# Binder replacements against XisI

The target is the XisI protein from the Terrabacteria group.

Target sequence: MDKLKQYQKVIRQVLTDYAKFLESSPDANYKVAMLFDDEHGQYAVRRIGTWEKKRFRYTDIHISLVDGKIWIEEDMTEDGIATALLEQGIPKSDIVLGFQPLYVREQMEFAVA

Starting binder sequence: MFNKYFEKMVKADSAEEMIKYYDEALEDVIKFIKESKNMDPDERTKLLLKGNSALSKMRQHYKYWLEDQ

A model of the two together, with the target as the first chain:
Amino acid sequence: MDKLKQYQKVIRQVLTDYAKFLESSPDANYKVAMLFDDEHGQYAVRRIGTWEKKRFRYTDIHISLVDGKIWIEEDMTEDGIATALLEQGIPKSDIVLGFQPLYVREQMEFAVA
Amino acid sequence: MFNKYFEKMVKADSAEEMIKYYDEALEDVIKFIKESKNMDPDERTKLLLKGNSALSKMRQHYKYWLEDQ
Repeated sequence: MDKLKQYQKVIRQVLTDYAKFLESSPDANYKVAMLFDDEHGQYAVRRIGTWEKKRFRYTDIHISLVDGKIWIEEDMTEDGIATALLEQGIPKSDIVLGFQPLYVREQMEFAVA
Repeated sequence: MFNKYFEKMVKADSAEEMIKYYDEALEDVIKFIKESKNMDPDERTKLLLKGNSALSKMRQHYKYWLEDQ
């Protein structure tokens, strides 16, 4: 399996597991949406609902797969979704913490870009 | 370790307070990076990722708070 297809598979599995975790809440007032686009390398897990006549729409995870690197654009998970990616054998050098400014990314052990 | 800033932000009533708490959290993450170089690498990575997640939660909270004003 080439690297691109391997990373797509890992991303889809990791995000699916997290979506199932969110769906397991017995009193959830939201629906979970998984938005997977392998063609454009875009992957998201969202919670969408209505609370007291107000809509809410959280992006719990947003990942972009670009040039063999996994960009974490949004991450509301408690442990950081990169933890699950590392556990699946993806090296830190292929993960970018994309919402951090460049000067922070240069100091971390993850990829800069 | 870093969730205390998000908990403060959720209780804040102004943009100025929320920006202050975000800046404090970011400074604390940067301080951790500088001070943890001798920490076990796996433990250091786990804590950095928790900090990264806390900052992401704070940014999203602020965005939605602005929309509700």

All structures and effects on binding here are computed predictions, presumably reasonable guesses, and none is a measurement.

## 1. Binder positions 33 and 59

Would I regret ordering I33->V with R59->Q? No, predicted binding improves, and this candidate becomes the best design so far.

On binder helix 2, the smaller V33 meets target E109 instead of Q107 and M108, which binder I30 and V29 now touch. On helix 3, Q59 sheds arginine's charge but still rests against target F99. Helix 2 may sit more comfortably, though neither replacement can be credited alone.

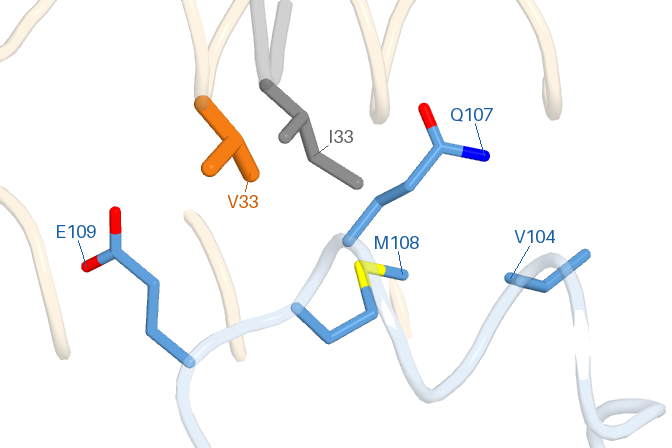
I33->V near target V104, Q107, M108 and E109, with the old side chain gray, the new one orange and target residues blue. Each close-up shows one of several predicted models, with close polar atoms joined by dashes; the text counts only contacts that most of the models share.

## 2. Binder position 52

In the model, does N52->A tighten or loosen the complex? It loosens it greatly, so N52 stays.

Binder N52, on helix 3, lies against target L97 and F99, whereas alanine touches only Q100. A lone methyl group probably leaves this spot underfilled.

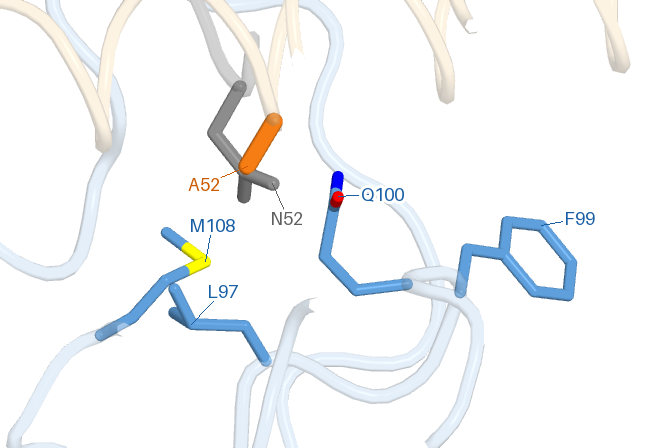
N52->A beside target L97, F99, Q100 and M108.

## 3. Binder positions 30 and 49

Does I30->L with L49->I make the association less stable? No, it is predicted to become more stable, and both replacements carry forward.

L30 keeps target Q107 and adds M108, whose nonpolar side chain suits leucine. On helix 3, I49 retains target A82 and F110 while trading T83 for G80. Binder N52 also reaches M108, and Q59 gains a hydrogen bond to the target F99 backbone. Closer contact around M108 may help, but the replacements are not separated here.

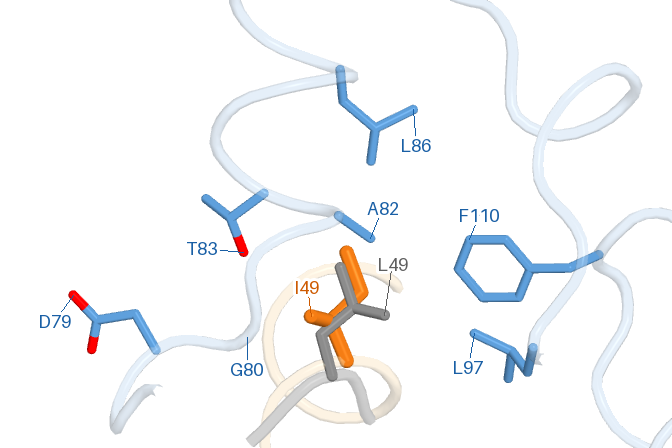
L49->I among target G80, A82, T83 and F110.

## 4. Binder position 32

Does F32->I tend to improve or spoil binding? It is predicted to spoil it badly, and the binder keeps F32.

Neither side chain has a lasting hold on the target, yet binder L30 and N52 both lose target M108. The aromatic ring may support the binder's own fold, positioning helix 2 indirectly.

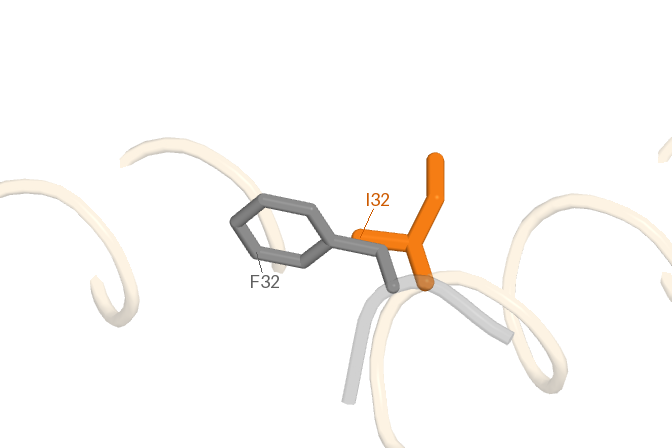
F32->I, with no target residue close enough to be drawn.

## 5. Binder position 53

Is S53->A an order I would regret? No, binding is expected to improve, making this the best design so far.

Binder S53, on helix 3, forms a hydrogen bond with the target T77 backbone. Alanine gives that up and only grazes target D75 and the loop from T77 to G80. The contacts do not explain the gain, though alanine's preference for helices might.

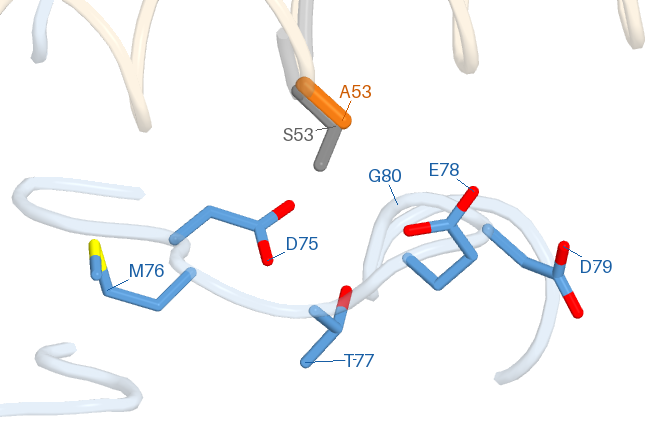
S53->A facing target residues D75 through G80.

## 6. Binder positions 59 and 60

Does Q59->I with Q60->Y tighten or loosen the modelled complex? It loosens it, and both glutamines stay.

I59 cannot make glutamine's hydrogen bond to the target F99 backbone and hardly reaches that residue. Y60 adds contact with target Y58 and T59, including a hydrogen bond to the T59 backbone, but loses the bond to E74. The added bulk apparently fails to repay the lost polar contacts, although either replacement could be responsible.

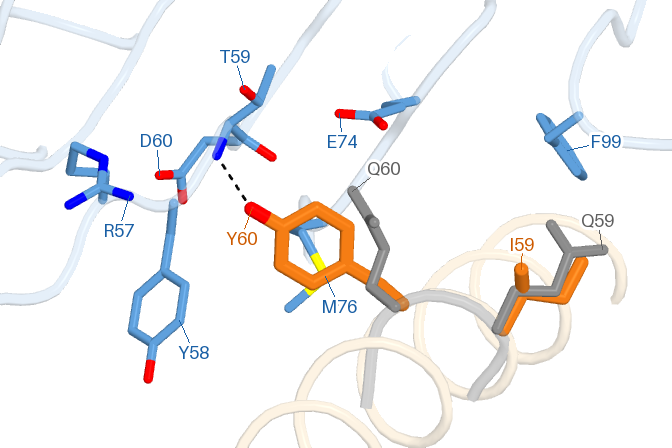
Q59->I and Q60->Y near target Y58, T59, E74, M76 and F99.

## 7. Binder positions 52 and 57

Is the association less stable with N52->F and K57->V? Yes, much less stable in the prediction, so neither is kept.

F52 retains target L97, F99 and M108 and adds F110, but lacks the hydrogen bond N52 now makes to Q100. Further along helix 3, V57 still touches target M76 but cannot form lysine's salt bridge with E78. Both remove a polar partner, and their shares of the loss are unresolved.

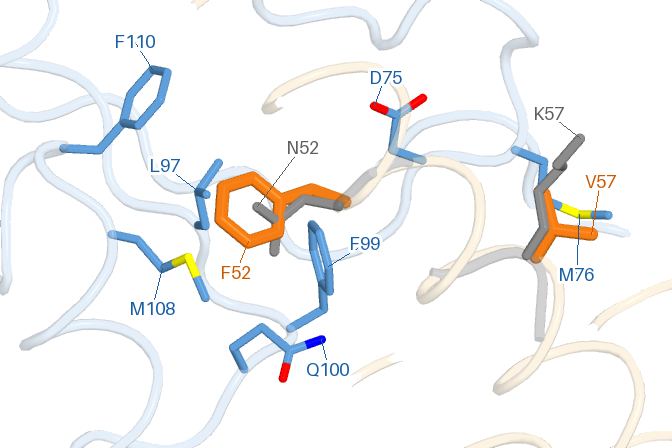
N52->F and K57->V with target M76, L97, F99, Q100, M108 and F110.

## 8. Binder positions 30 and 56

Could you tell me whether L30->Q with S56->I improves or spoils binding? The pair sharply weakens predicted binding and is set aside.

Q30 leaves target Q107 and M108, instead touching V104 and forming a hydrogen bond with Y103. Binder V29 loses M108 too. On helix 3, I56 adds contact with target E74 but lacks the hydroxyl that bonds serine to the D75 backbone. Either the shifted helix 2 contacts or a bulky group in a polar spot could account for the drop.

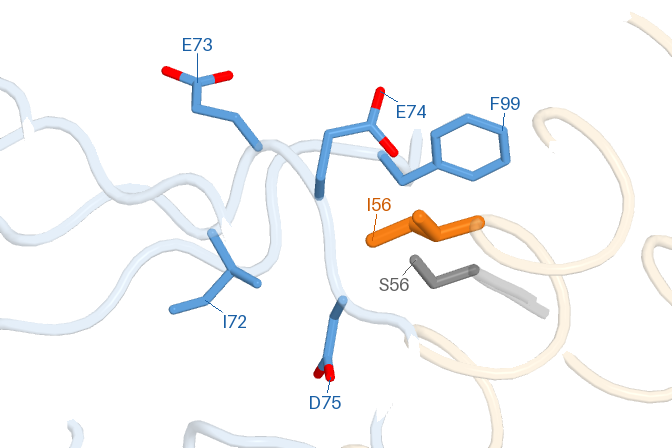
S56->I near target E74, D75 and F99.

## 9. Binder position 67

Would I be sorry to have ordered E67->P? Probably, since predicted binding gets worse; E67 stays.

Neither residue, at the end of helix 3, holds steady contact with the target. However, the salt bridges from binder K57 to target E78 and from binder K63 to target E74 disappear. Proline lacks a backbone NH and may disturb the helix that presents these lysines.

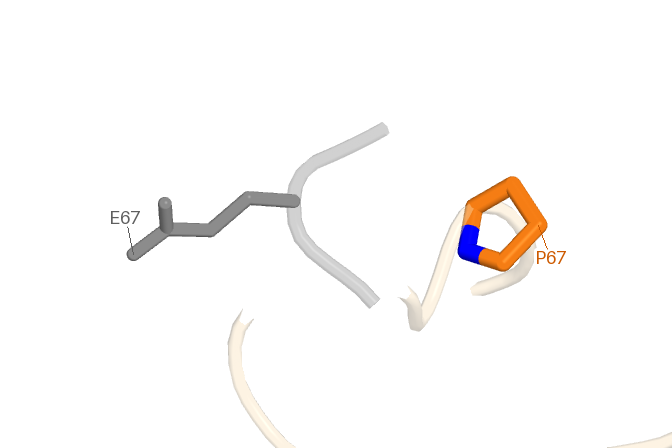
E67->P, with the old binder laid onto the new pose and no target residue close enough to be drawn.

## 10. Binder position 48

In the model, is the complex tighter or looser with L48->I? It is tighter, and this candidate becomes the best design so far.

Binder L48, on helix 3, only brushes target M108, while isoleucine brushes both M108 and F110. Its different branching may suit this nonpolar edge, but such light contacts offer little explanation.

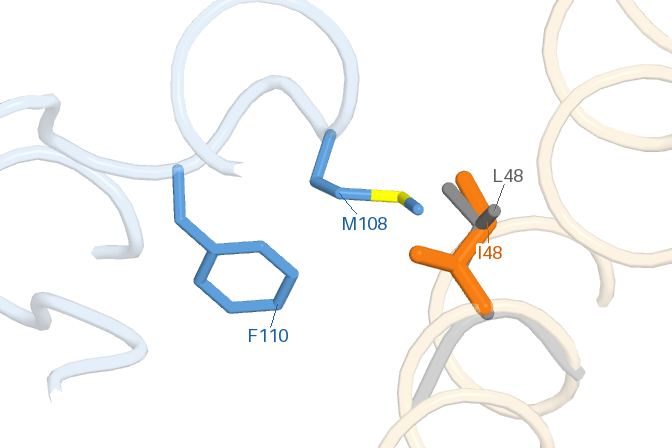
L48->I beside target M108 and F110.

## 11. Binder position 57

Does K57->H destabilize the association? No, computed stability is about the same, and K57 is retained.

Histidine loses the salt bridge with target E78, keeps contact with M76 and adds hydrogen bonds to the M76 and T77 backbone. These may compensate, suggesting that a polar residue can serve here without the bridge.

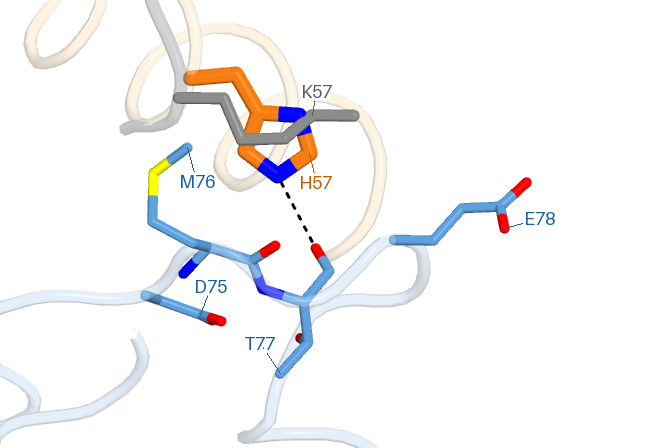
K57->H beside target M76, T77 and E78.

## 12. Binder position 8

Does K8->A tend to help or harm binding? It seems to do neither in the prediction, so K8 remains.

This position lies on binder helix 1, and neither side chain engages the target consistently. Removing its charge presumably costs the interface little.

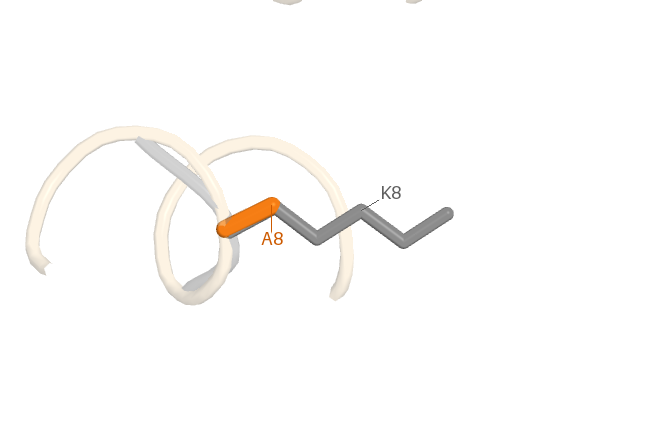
K8->A, with no target residue near enough to show.

## 13. Binder positions 50 and 64

Would I regret ordering K50->R with Y64->F? Not really; predicted binding is about unchanged, and the best design so far stands.

Both positions lie on helix 3. Arginine preserves lysine's positive charge and its salt bridge with target D79. F64 still lies against target Y58 but, without a hydroxyl, loses the hydrogen bond to the T59 backbone. That bond looks dispensable, unless arginine masks its loss.

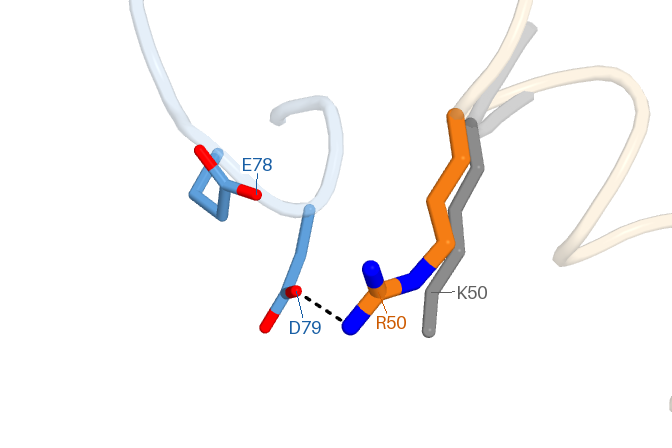
K50->R near target E78 and D79.

## 14. Binder positions 50 and 52

Does K50->Y with N52->F tighten or loosen the computed complex? It loosens it severely, and both replacements are dropped.

Y50 abandons the salt bridge with target D79 and rests against E78. F52 keeps the nonpolar contacts and touches target Q100, but cannot make asparagine's hydrogen bond. Both candidates with F52 fare much worse, which casts suspicion on the ring, although each also loses a lysine.

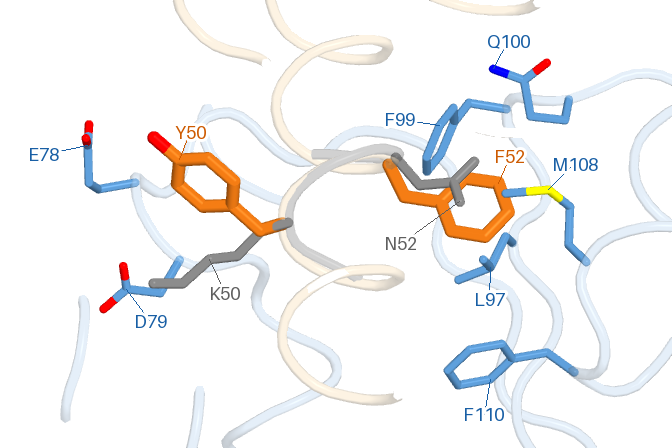
K50->Y and N52->F with target E78, D79, L97, F99, Q100 and M108.

## 15. Binder position 49

Does I49->L make the association less stable? No, predicted stability is about the same, and I49 stays.

Restoring leucine keeps target A82, T83 and F110 and gives up only G80. This patch seems to accept either aliphatic shape, hinting that I30->L supplies the gain in candidate 3, though the surrounding sequence differs now.

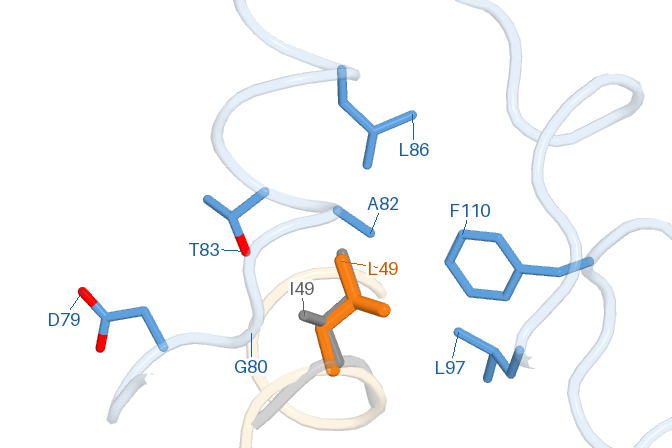
I49->L among target G80, A82, T83 and F110.

## 16. Binder positions 29 and 60

Does V29->F with Q60->M tend to improve or spoil binding? It is predicted to spoil it, so V29 and Q60 remain.

F29 still touches target M108, but binder L30 and N52 lose that residue, perhaps crowded out by the ring. M60 keeps contact with target E74 and M76 and adds T59, yet loses the hydrogen bond to E74, as tyrosine does. Either replacement could be at fault.

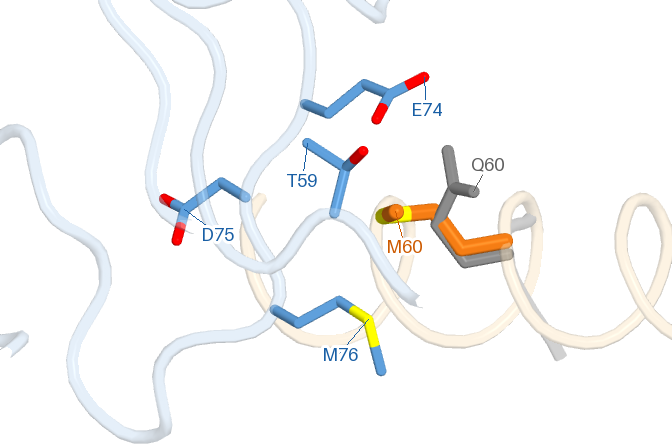
Q60->M near target T59, E74, D75 and M76.

## 17. Binder position 52

Is N52->A, made on the best design so far, something I would regret ordering? Probably; predicted binding gets worse, and N52 is kept.

Alanine retains only target F99, losing L97, M108 and the hydrogen bond to Q100. Taken with the phenylalanine candidates, this suggests that the site prefers a medium-sized polar side chain.

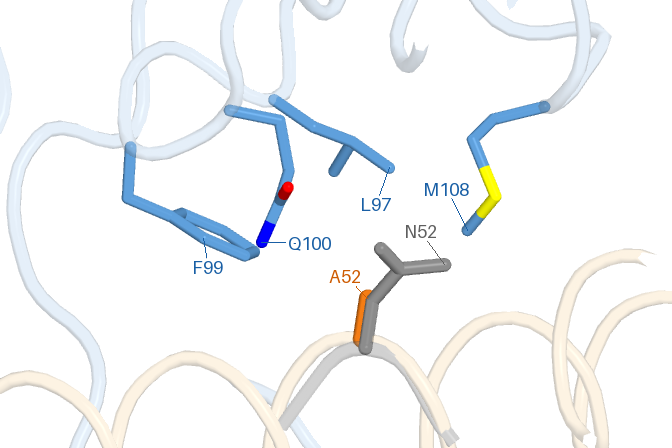
N52->A near target L97, F99, Q100 and M108.

## What the target wants from a binder

The overall best is candidate 10, which carries I30->L, I33->V, L48->I, L49->I, S53->A and R59->Q. It is predicted to bind far better than the starting design, with a confidently modelled interface.

Final binder sequence: MFNKYFEKMVKADSAEEMIKYYDEALEDVLKFVKESKNMDPDERTKLIIKGNAALSKMQQHYKYWLEDQ

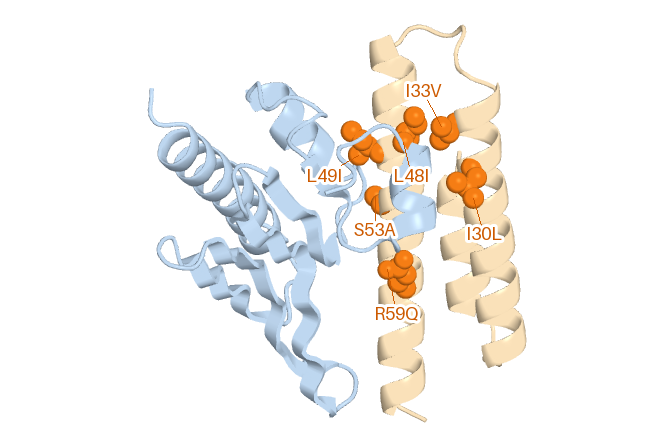
The whole final complex, with the target pale blue, the binder pale orange and side chains that differ from the start shown as orange spheres.

The predictions favor aliphatic side chains on binder helix 2, with L26 against target V104, and V29 and L30 against M108. On helix 3, they favor isoleucine at 48, alanine at 53, and either isoleucine or leucine at 49, facing target A82, T83 and F110.

The best-supported preference is binder N52, which fits against target L97, F99 and M108 while bonding to Q100. Paired replacements point less firmly to a small hydroxyl side chain at 56, for the target D75 backbone, and glutamines at 59 and 60, for the F99 backbone and E74. Positive binder residues at 44, 50, 57 and 63 meet target E109, D79, E78 and E74, respectively, though histidine also serves at 57. An aromatic ring at 64 covers target Y58.

The predictions argue against shrinking binder N52 and, more tentatively, against trading these polar contacts for hydrophobic bulk. They also disfavor isoleucine at 32 and proline at 67, even though neither residue steadily touches the target.